Mutating an antibody Fv against the ribonuclease P protein component

The antibody covered a surface of strands, helices and loops on the ribonuclease P protein component from unclassified Anaerolineae, where arginines and lysines surrounded a hydrophobic patch. All structures and effects on binding described here were computed, and none was measured.

Target sequence: MERRHRLTCSRQFQEVRRRGRSWSHPLLVLLALGNSLPYSRFGFLVGKRIGKAVMRNRVKRWMREAMRSRLADVFPGWDVVLIARAPIVRADLSNIKQALDSLLRQAGLMPEMPKTPHVTK

Starting Fv: VH: QVQLQESGPGLVKPSETLSLTCTVSGGSIRIFEWSWIRQPPGKGLEWIGYIDDFGISDYNPSLKSRVTISVDTAKNQFSLNLNSVTAADTAVYYCARESMHIQGDTDYYEYMDVWGQGTPVTVSS VL: DIVMTQSPLSLPVTPGEPASMSCRSSQSLLASNGNTYLDWYLQKPGQSPQLLIYLASNRFSGVSDRFSGSGSGTNFTLKISRVEAEDVGVYYCMQGLELPETFGPGTKVDIK

This is the structural model for those sequences.
């Protein structure tokens, strides 16, 4: 993910936490605050309740990968913070992507997609 | 300012269930984690467990078989039930908010930044 | 569970003078991210605990700069540069590295 799309300092994270709106999912919390930029920025927070440092780093990597796959679909002009919840340690990448899609749509940060049945067999 | 207040009966008979409620005022219960902590007379602090606004909880292994923590987001409250109490469960019970501090670029950590006043509970026949 | 110990358990102090107390953990509280997951709380007489220091050395908002925390690994120190009467109470260290969160037994600070 390009540096321009990253929240990188404590002040940026704290502004989103203090002034932003929130949406909750069992795996993730999404916080969002409008910005004045022609692009959106993203931050990923993983707390001690997730587990030890190895697990926290793994979860953070999964969250970044999930967001990277959606970056082109997210509307510009938003600072977005994703916060991991404890149940995420039992989720796979597909579960995390579905949680992220749900949160982005609920927040109005991504277009609604019509549901299309997909049969692989 | 966020304030927490414990409520419940101060006297509970042995073998019965201790039930306490923490009411959150001046702020929302959402997006935070909420803990119960107890302090036996003249002794130190023991973490009991936590719950979040989705009802996801975890407990101290020493109490896990007897404890349930629940949340009611509509009432801005969370609660503690401790089953089959004995005299050893006599303590002051505190509720606390686990708040997030962000330092640097990637990890947050939680600390108990707001505590209730505490409510004494005695287990006696 | 990570066991926390504190010394001394009782610390008589004289106002205006420095004070120091120790905390020790049964395993390292240093995480691979470089943070040390140790917090200090003060419980003044008749009050609930209040946060003083987080991540071993950071003062919580509104805490006097007379308080300082130090240490890493398994050995930690809380210092008060100049004791005041309002500093009386029990000081608890707590590890936040893994669940269950565990507290030390406390150091009771009292005016001599």

Numbering runs sequentially along each chain. Antibody residues are marked HC (heavy chain) or LC (light chain), and unmarked residues belong to the target.

1. Bottom line on HC M100R with LC G96A: poorer predicted binding. In CDR-H3, the methionine had packed against R17 and I83, with a backbone hydrogen bond to R17, while the CDR-L3 glycine only grazed K48. The variant could not be placed reliably. An arginine beside R17 plausibly brought repulsion, although the alanine may have contributed.

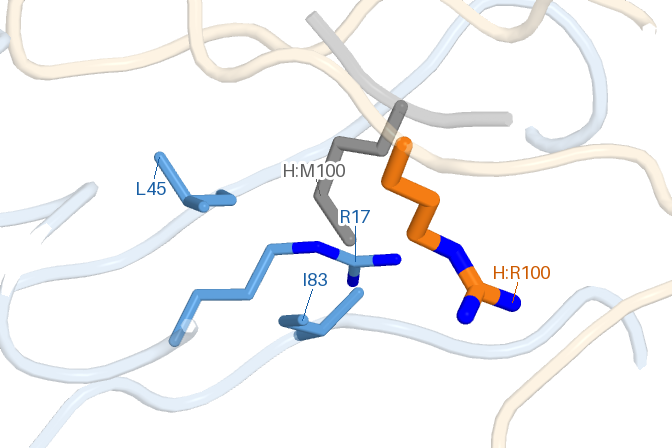
HC M100R near target R17, L45 and I83, with the old side chain gray, the new one orange and target residues blue. The close-ups each come from a single predicted structure, whose polar contacts are dashed; the discussion ignores those that don't recur across predictions.

2. With HC F54L, HC I56F and LC G96Q, binding was likely to be poorer. In CDR-H2, the phenylalanine had lain against S24, H25, P26 and R85, and the isoleucine against P87. No dependable pose emerged, so losing the flat ring could not be separated from adding bulk at the other positions.

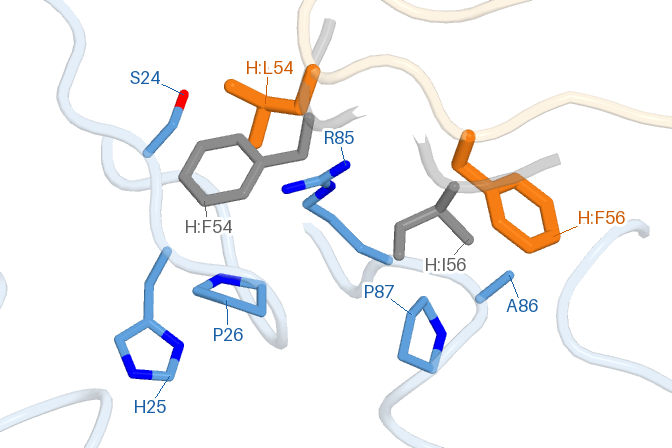
HC F54L and HC I56F near target S24, H25, P26, R85 and P87.

3. Modeling suggested that, with HC F32N and HC T106S, the Fv retained its affinity. HC position 32, in CDR-H1, barely reached R17 either way. The CDR-H3 serine packed against K60, which the threonine had only brushed. Elsewhere, HC D52 lost its salt bridge to R85 without evident net cost. The starting design remained the running best.

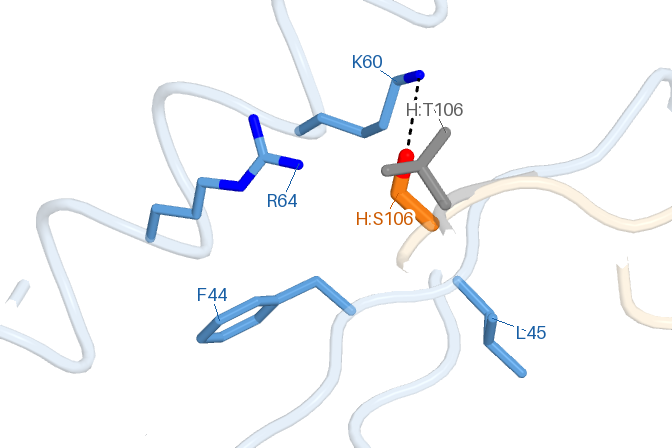
HC T106S near target F44, L45 and K60.

4. HC S99A, HC T106S and LC L99R made for an essentially unchanged binder in the prediction. The HC positions had touched the target only lightly and gained nothing. The new CDR-L3 arginine packed against K48 despite their like charges, perhaps offset by a new salt bridge from HC D53 to R17.

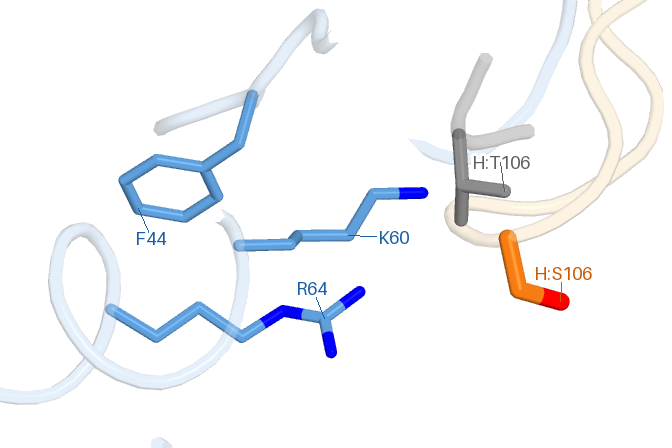
HC T106S near target F44, K60 and R64.

5. Carrying HC D105V and LC L99D, the Fv formed a stronger predicted interaction than the running best. The CDR-H3 aspartate had hardly touched T8 and F13, whereas valine packed against C9 and F13, a natural setting for a nonpolar side chain. The LC aspartate turned a glancing contact with R49 into a salt bridge, and HC I31 gained packing on S24 and V29. Either mutation could have helped, and both were carried forward.

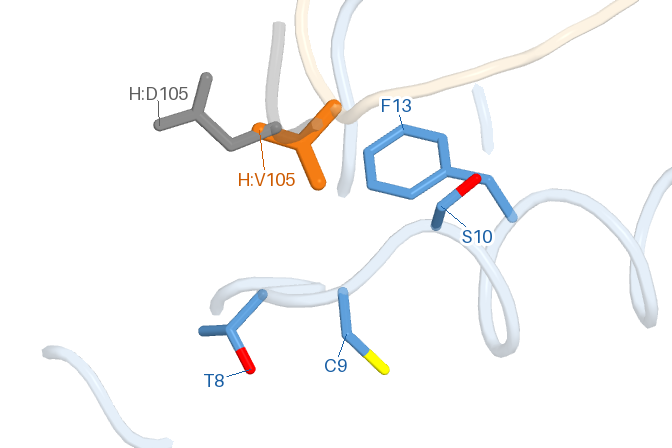
HC D105V near target T8, C9, S10 and F13.

6. With HC Y50K, HC F54Y and HC Y108G, predicted binding worsened sharply, and no reliable pose was found. HC Y108 had packed on L45, V46, G47 and I83 and hydrogen-bonded to the backbones of V46 and A84, so glycine probably removed an anchor. Lysine also put positive charge where HC Y50 had rested on R49, and the ring beside P26 acquired a hydroxyl.

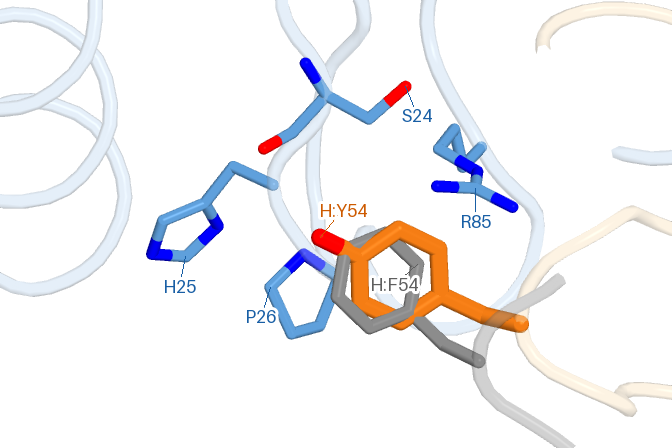
HC F54Y near target S24, H25, P26 and R85.

7. The bottom line on HC I56A, HC E110M and LC D99A was improved predicted binding. The smaller HC A56 still packed on P87. The other mutations gave up their salt bridges to R49 and made no steady contact instead, so the contacts did not explain the gain. Possibly R49 already had enough acidic partners. This variant became the running best.

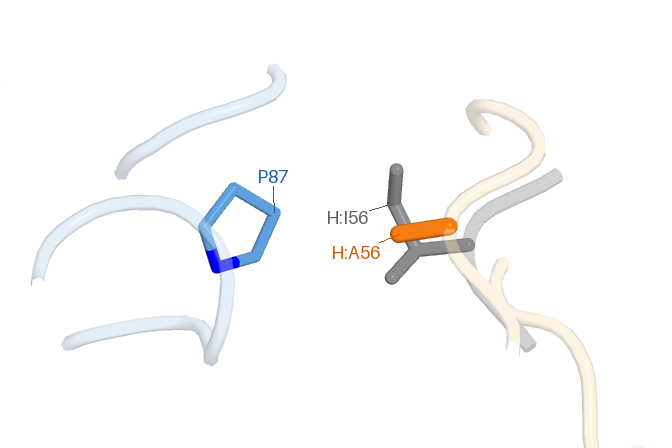
HC I56A near target P87.

8. Given HC D52Y, HC T106S and LC A99D, binding was likely to be much poorer. The CDR-H2 aspartate had packed and paired with R85, whereas tyrosine lay on P87, and HC A56 lost its contact there. The serine kept the backbone hydrogen bond to V46, and the LC aspartate regained R49. Tyrosine was the main suspect, perhaps through its bulk, since losing that R85 salt bridge had been tolerated earlier.

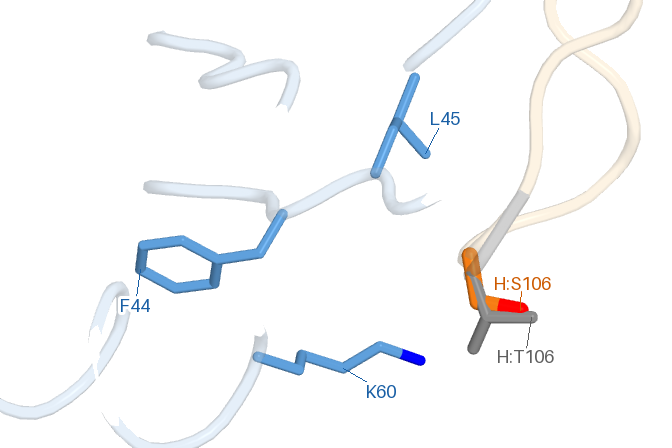
HC T106S near target F44, L45 and K60.

9. Upon HC F32Y and HC M100I, modeling suggested that the Fv gained affinity. The tyrosine, like the phenylalanine, only skimmed R17 and R85. The methionine had by then kept just its I83 contact, and isoleucine restored the packing and backbone hydrogen bond to R17. HC I102 and HC G104 also gained backbone hydrogen bonds to Q14 and S10, respectively. The branched side chain may have seated CDR-H3 better, though it was not tested alone. Both mutations were kept.

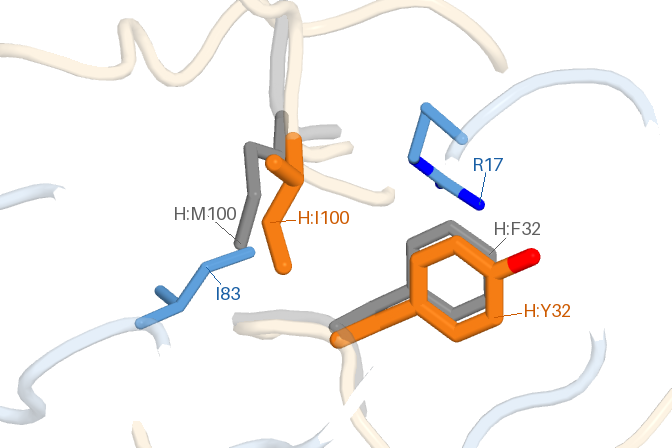
HC M100I and HC F32Y near target R17 and I83.

10. HC E33D, HC T106S and LC A99D made for a binder predicted to be about as good. The shorter CDR-H1 acid kept its salt bridge to R49 but lost its packing. The serine held on to V46 and added K60, while the LC aspartate paired with K48. Tolerance of these last two mutations pointed further to HC D52Y as the problem in variant 8.

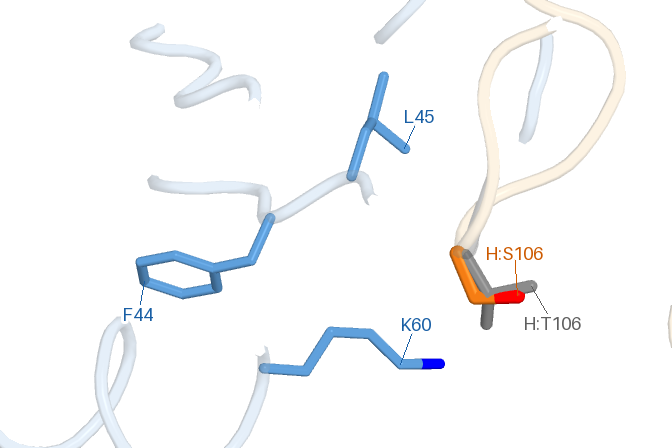
HC T106S near target F44, L45 and K60.

11. Carrying HC V105D, HC T106S and HC Y108H, the Fv formed a far weaker modeled interaction than the running best. The aspartate kept F13 but lost C9, and the serine lost its backbone hydrogen bond to V46. Histidine still packed on L45, V46 and I83, but traded the tyrosine's hydrogen bonds to V46 and A84 for one to G47. As serine had been tolerated before, the other mutations probably loosened the grip of CDR-H3.

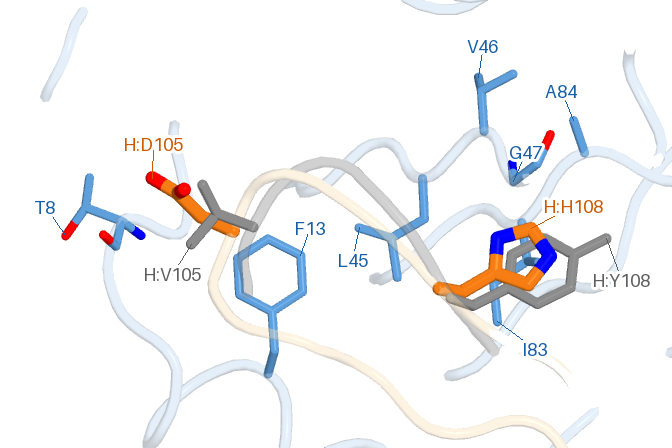
HC Y108H and HC V105D near target F13, L45, V46, G47, I83 and A84.

12. With HC A56S and LC E101L, predicted binding held. The serine barely reached P87, where alanine had packed, and the CDR-L3 leucine gave up the glutamate's salt bridges to K48 and R49. New packing on K48 by LC A31 and LC Y37 may have compensated. The running best stayed as it was.

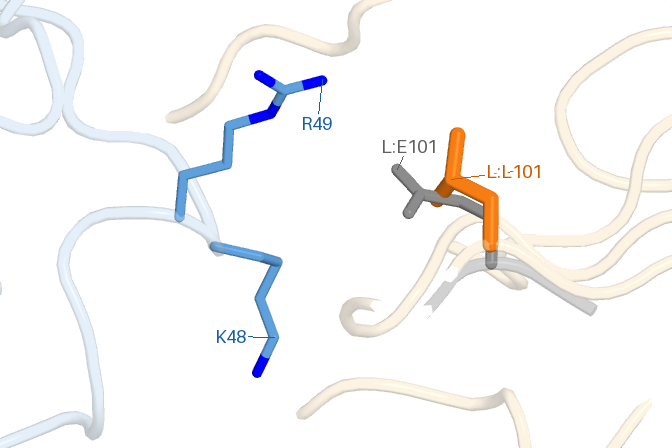
LC E101L near target K48 and R49.

13. Bottom line on HC R30E with LC N35E: predicted binding was about the same. HC position 30 only brushed S24 with either charge, and LC position 35, in CDR-L1, had no steady contact before or after. Negative charge without a partner apparently offered little, even against this basic surface.

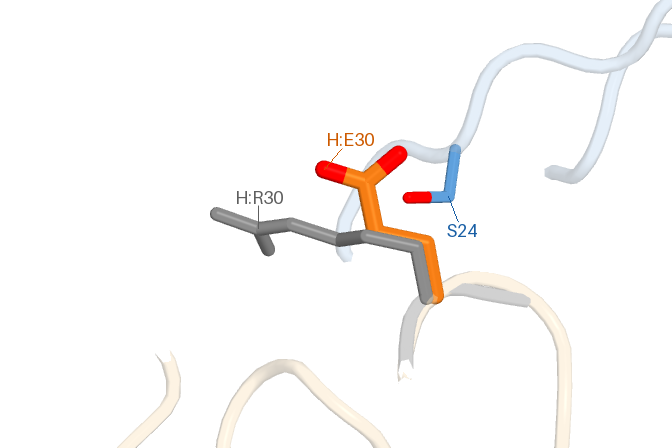
HC R30E near target S24.

14. Once HC I31K, HC E98W and HC V105F were made, binding was likely to be much poorer. The CDR-H1 lysine hydrogen-bonded and packed with S22 but gave up the isoleucine's packing on S24 and V29. Tryptophan lost the CDR-H3 glutamate's salt bridge to R49 and scarcely touched the target. Phenylalanine retained the valine's contacts with C9 and F13, making the other mutations likelier causes.

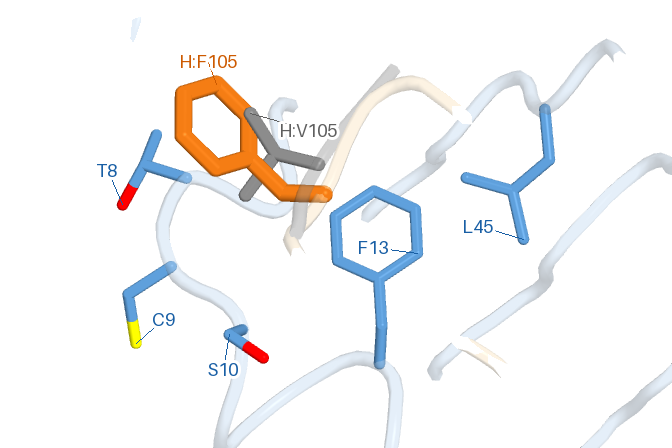
HC V105F near target C9, S10, F13 and L45.

15. Modeling suggested that, with HC F54V and HC D107N, the Fv lost a great deal of affinity. Valine kept P26 and touched R85 but no longer covered S24 and H25, and HC D53 lost its hydrogen bond to S24. Asparagine could not maintain the CDR-H3 salt bridge to R56. That bridge had also vanished harmlessly in variant 12, so the missing ring seemed the likelier cause.

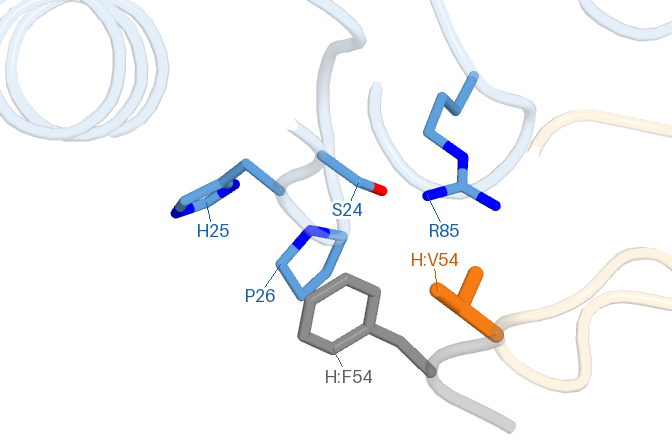
HC F54V near target S24, H25, P26 and R85.

16. HC D53L and LC E101W made for a far worse predicted binder, with no trustworthy pose. The CDR-H2 aspartate had hydrogen-bonded to S24 and paired with R85, and leucine could do neither. The LC glutamate's salt bridges to K48 and R49 had already proved dispensable, which implicated the loss of the aspartate or the bulk of tryptophan.

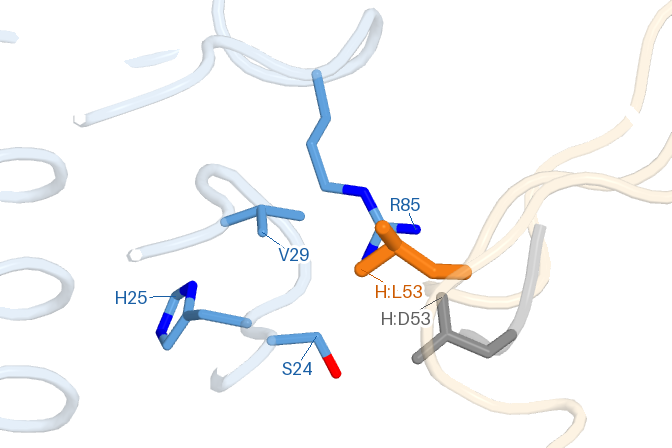
HC D53L near target S24, H25, V29 and R85, with the variant laid onto the earlier design's pose.

The best design overall was variant 9, which had a confidently modeled interface and was predicted to bind far better than the start. It carried HC F32Y, HC I56A, HC M100I, HC D105V, HC E110M and LC L99A.

Final Fv: VH: QVQLQESGPGLVKPSETLSLTCTVSGGSIRIYEWSWIRQPPGKGLEWIGYIDDFGASDYNPSLKSRVTISVDTAKNQFSLNLNSVTAADTAVYYCARESIHIQGVTDYYMYMDVWGQGTPVTVSS VL: DIVMTQSPLSLPVTPGEPASMSCRSSQSLLASNGNTYLDWYLQKPGQSPQLLIYLASNRFSGVSDRFSGSGSGTNFTLKISRVEAEDVGVYYCMQGLEAPETFGPGTKVDIK

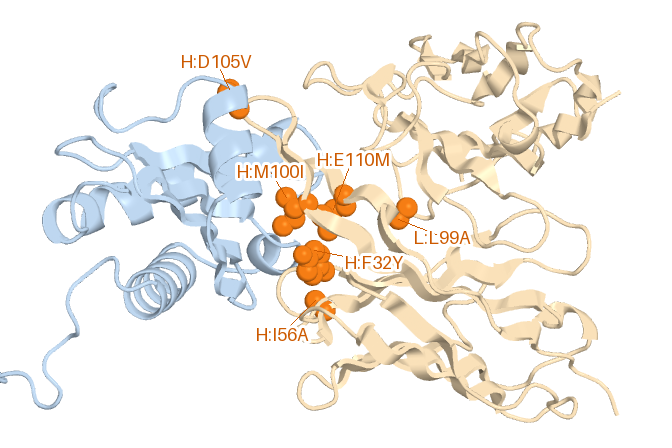
The final complex, with the target pale blue, the Fv pale orange and side chains that differ from the start as orange spheres.

Because mutations always came in groups, the preferences at individual positions remained inferences. Above all, the predictions favored a snug, nonpolar CDR-H3: isoleucine at HC 100 against R17 and I83, HC I102 against F13 and L45, valine at HC 105 against C9 and F13, and tyrosine at HC 108 over L45 to G47 and I83, with backbone hydrogen bonds securing the loop. Beside it, they favored HC I31 on V29, HC F54 across S24 to P26, aspartates at HC 52 and HC 53 facing R85, and a small residue at HC 56 by P87.

Around R49, the predictions favored keeping HC Y50 and acids at HC 33 and HC 98, while those at HC 110, LC 99 and LC 101 appeared dispensable. They argued against positive charge at HC 31, HC 50 or HC 100, against aromatic bulk in place of HC D52 or HC E98, and against replacing HC F54 or HC Y108. On this basic target, the models favored close packing and well-placed acids over simply adding negative charge.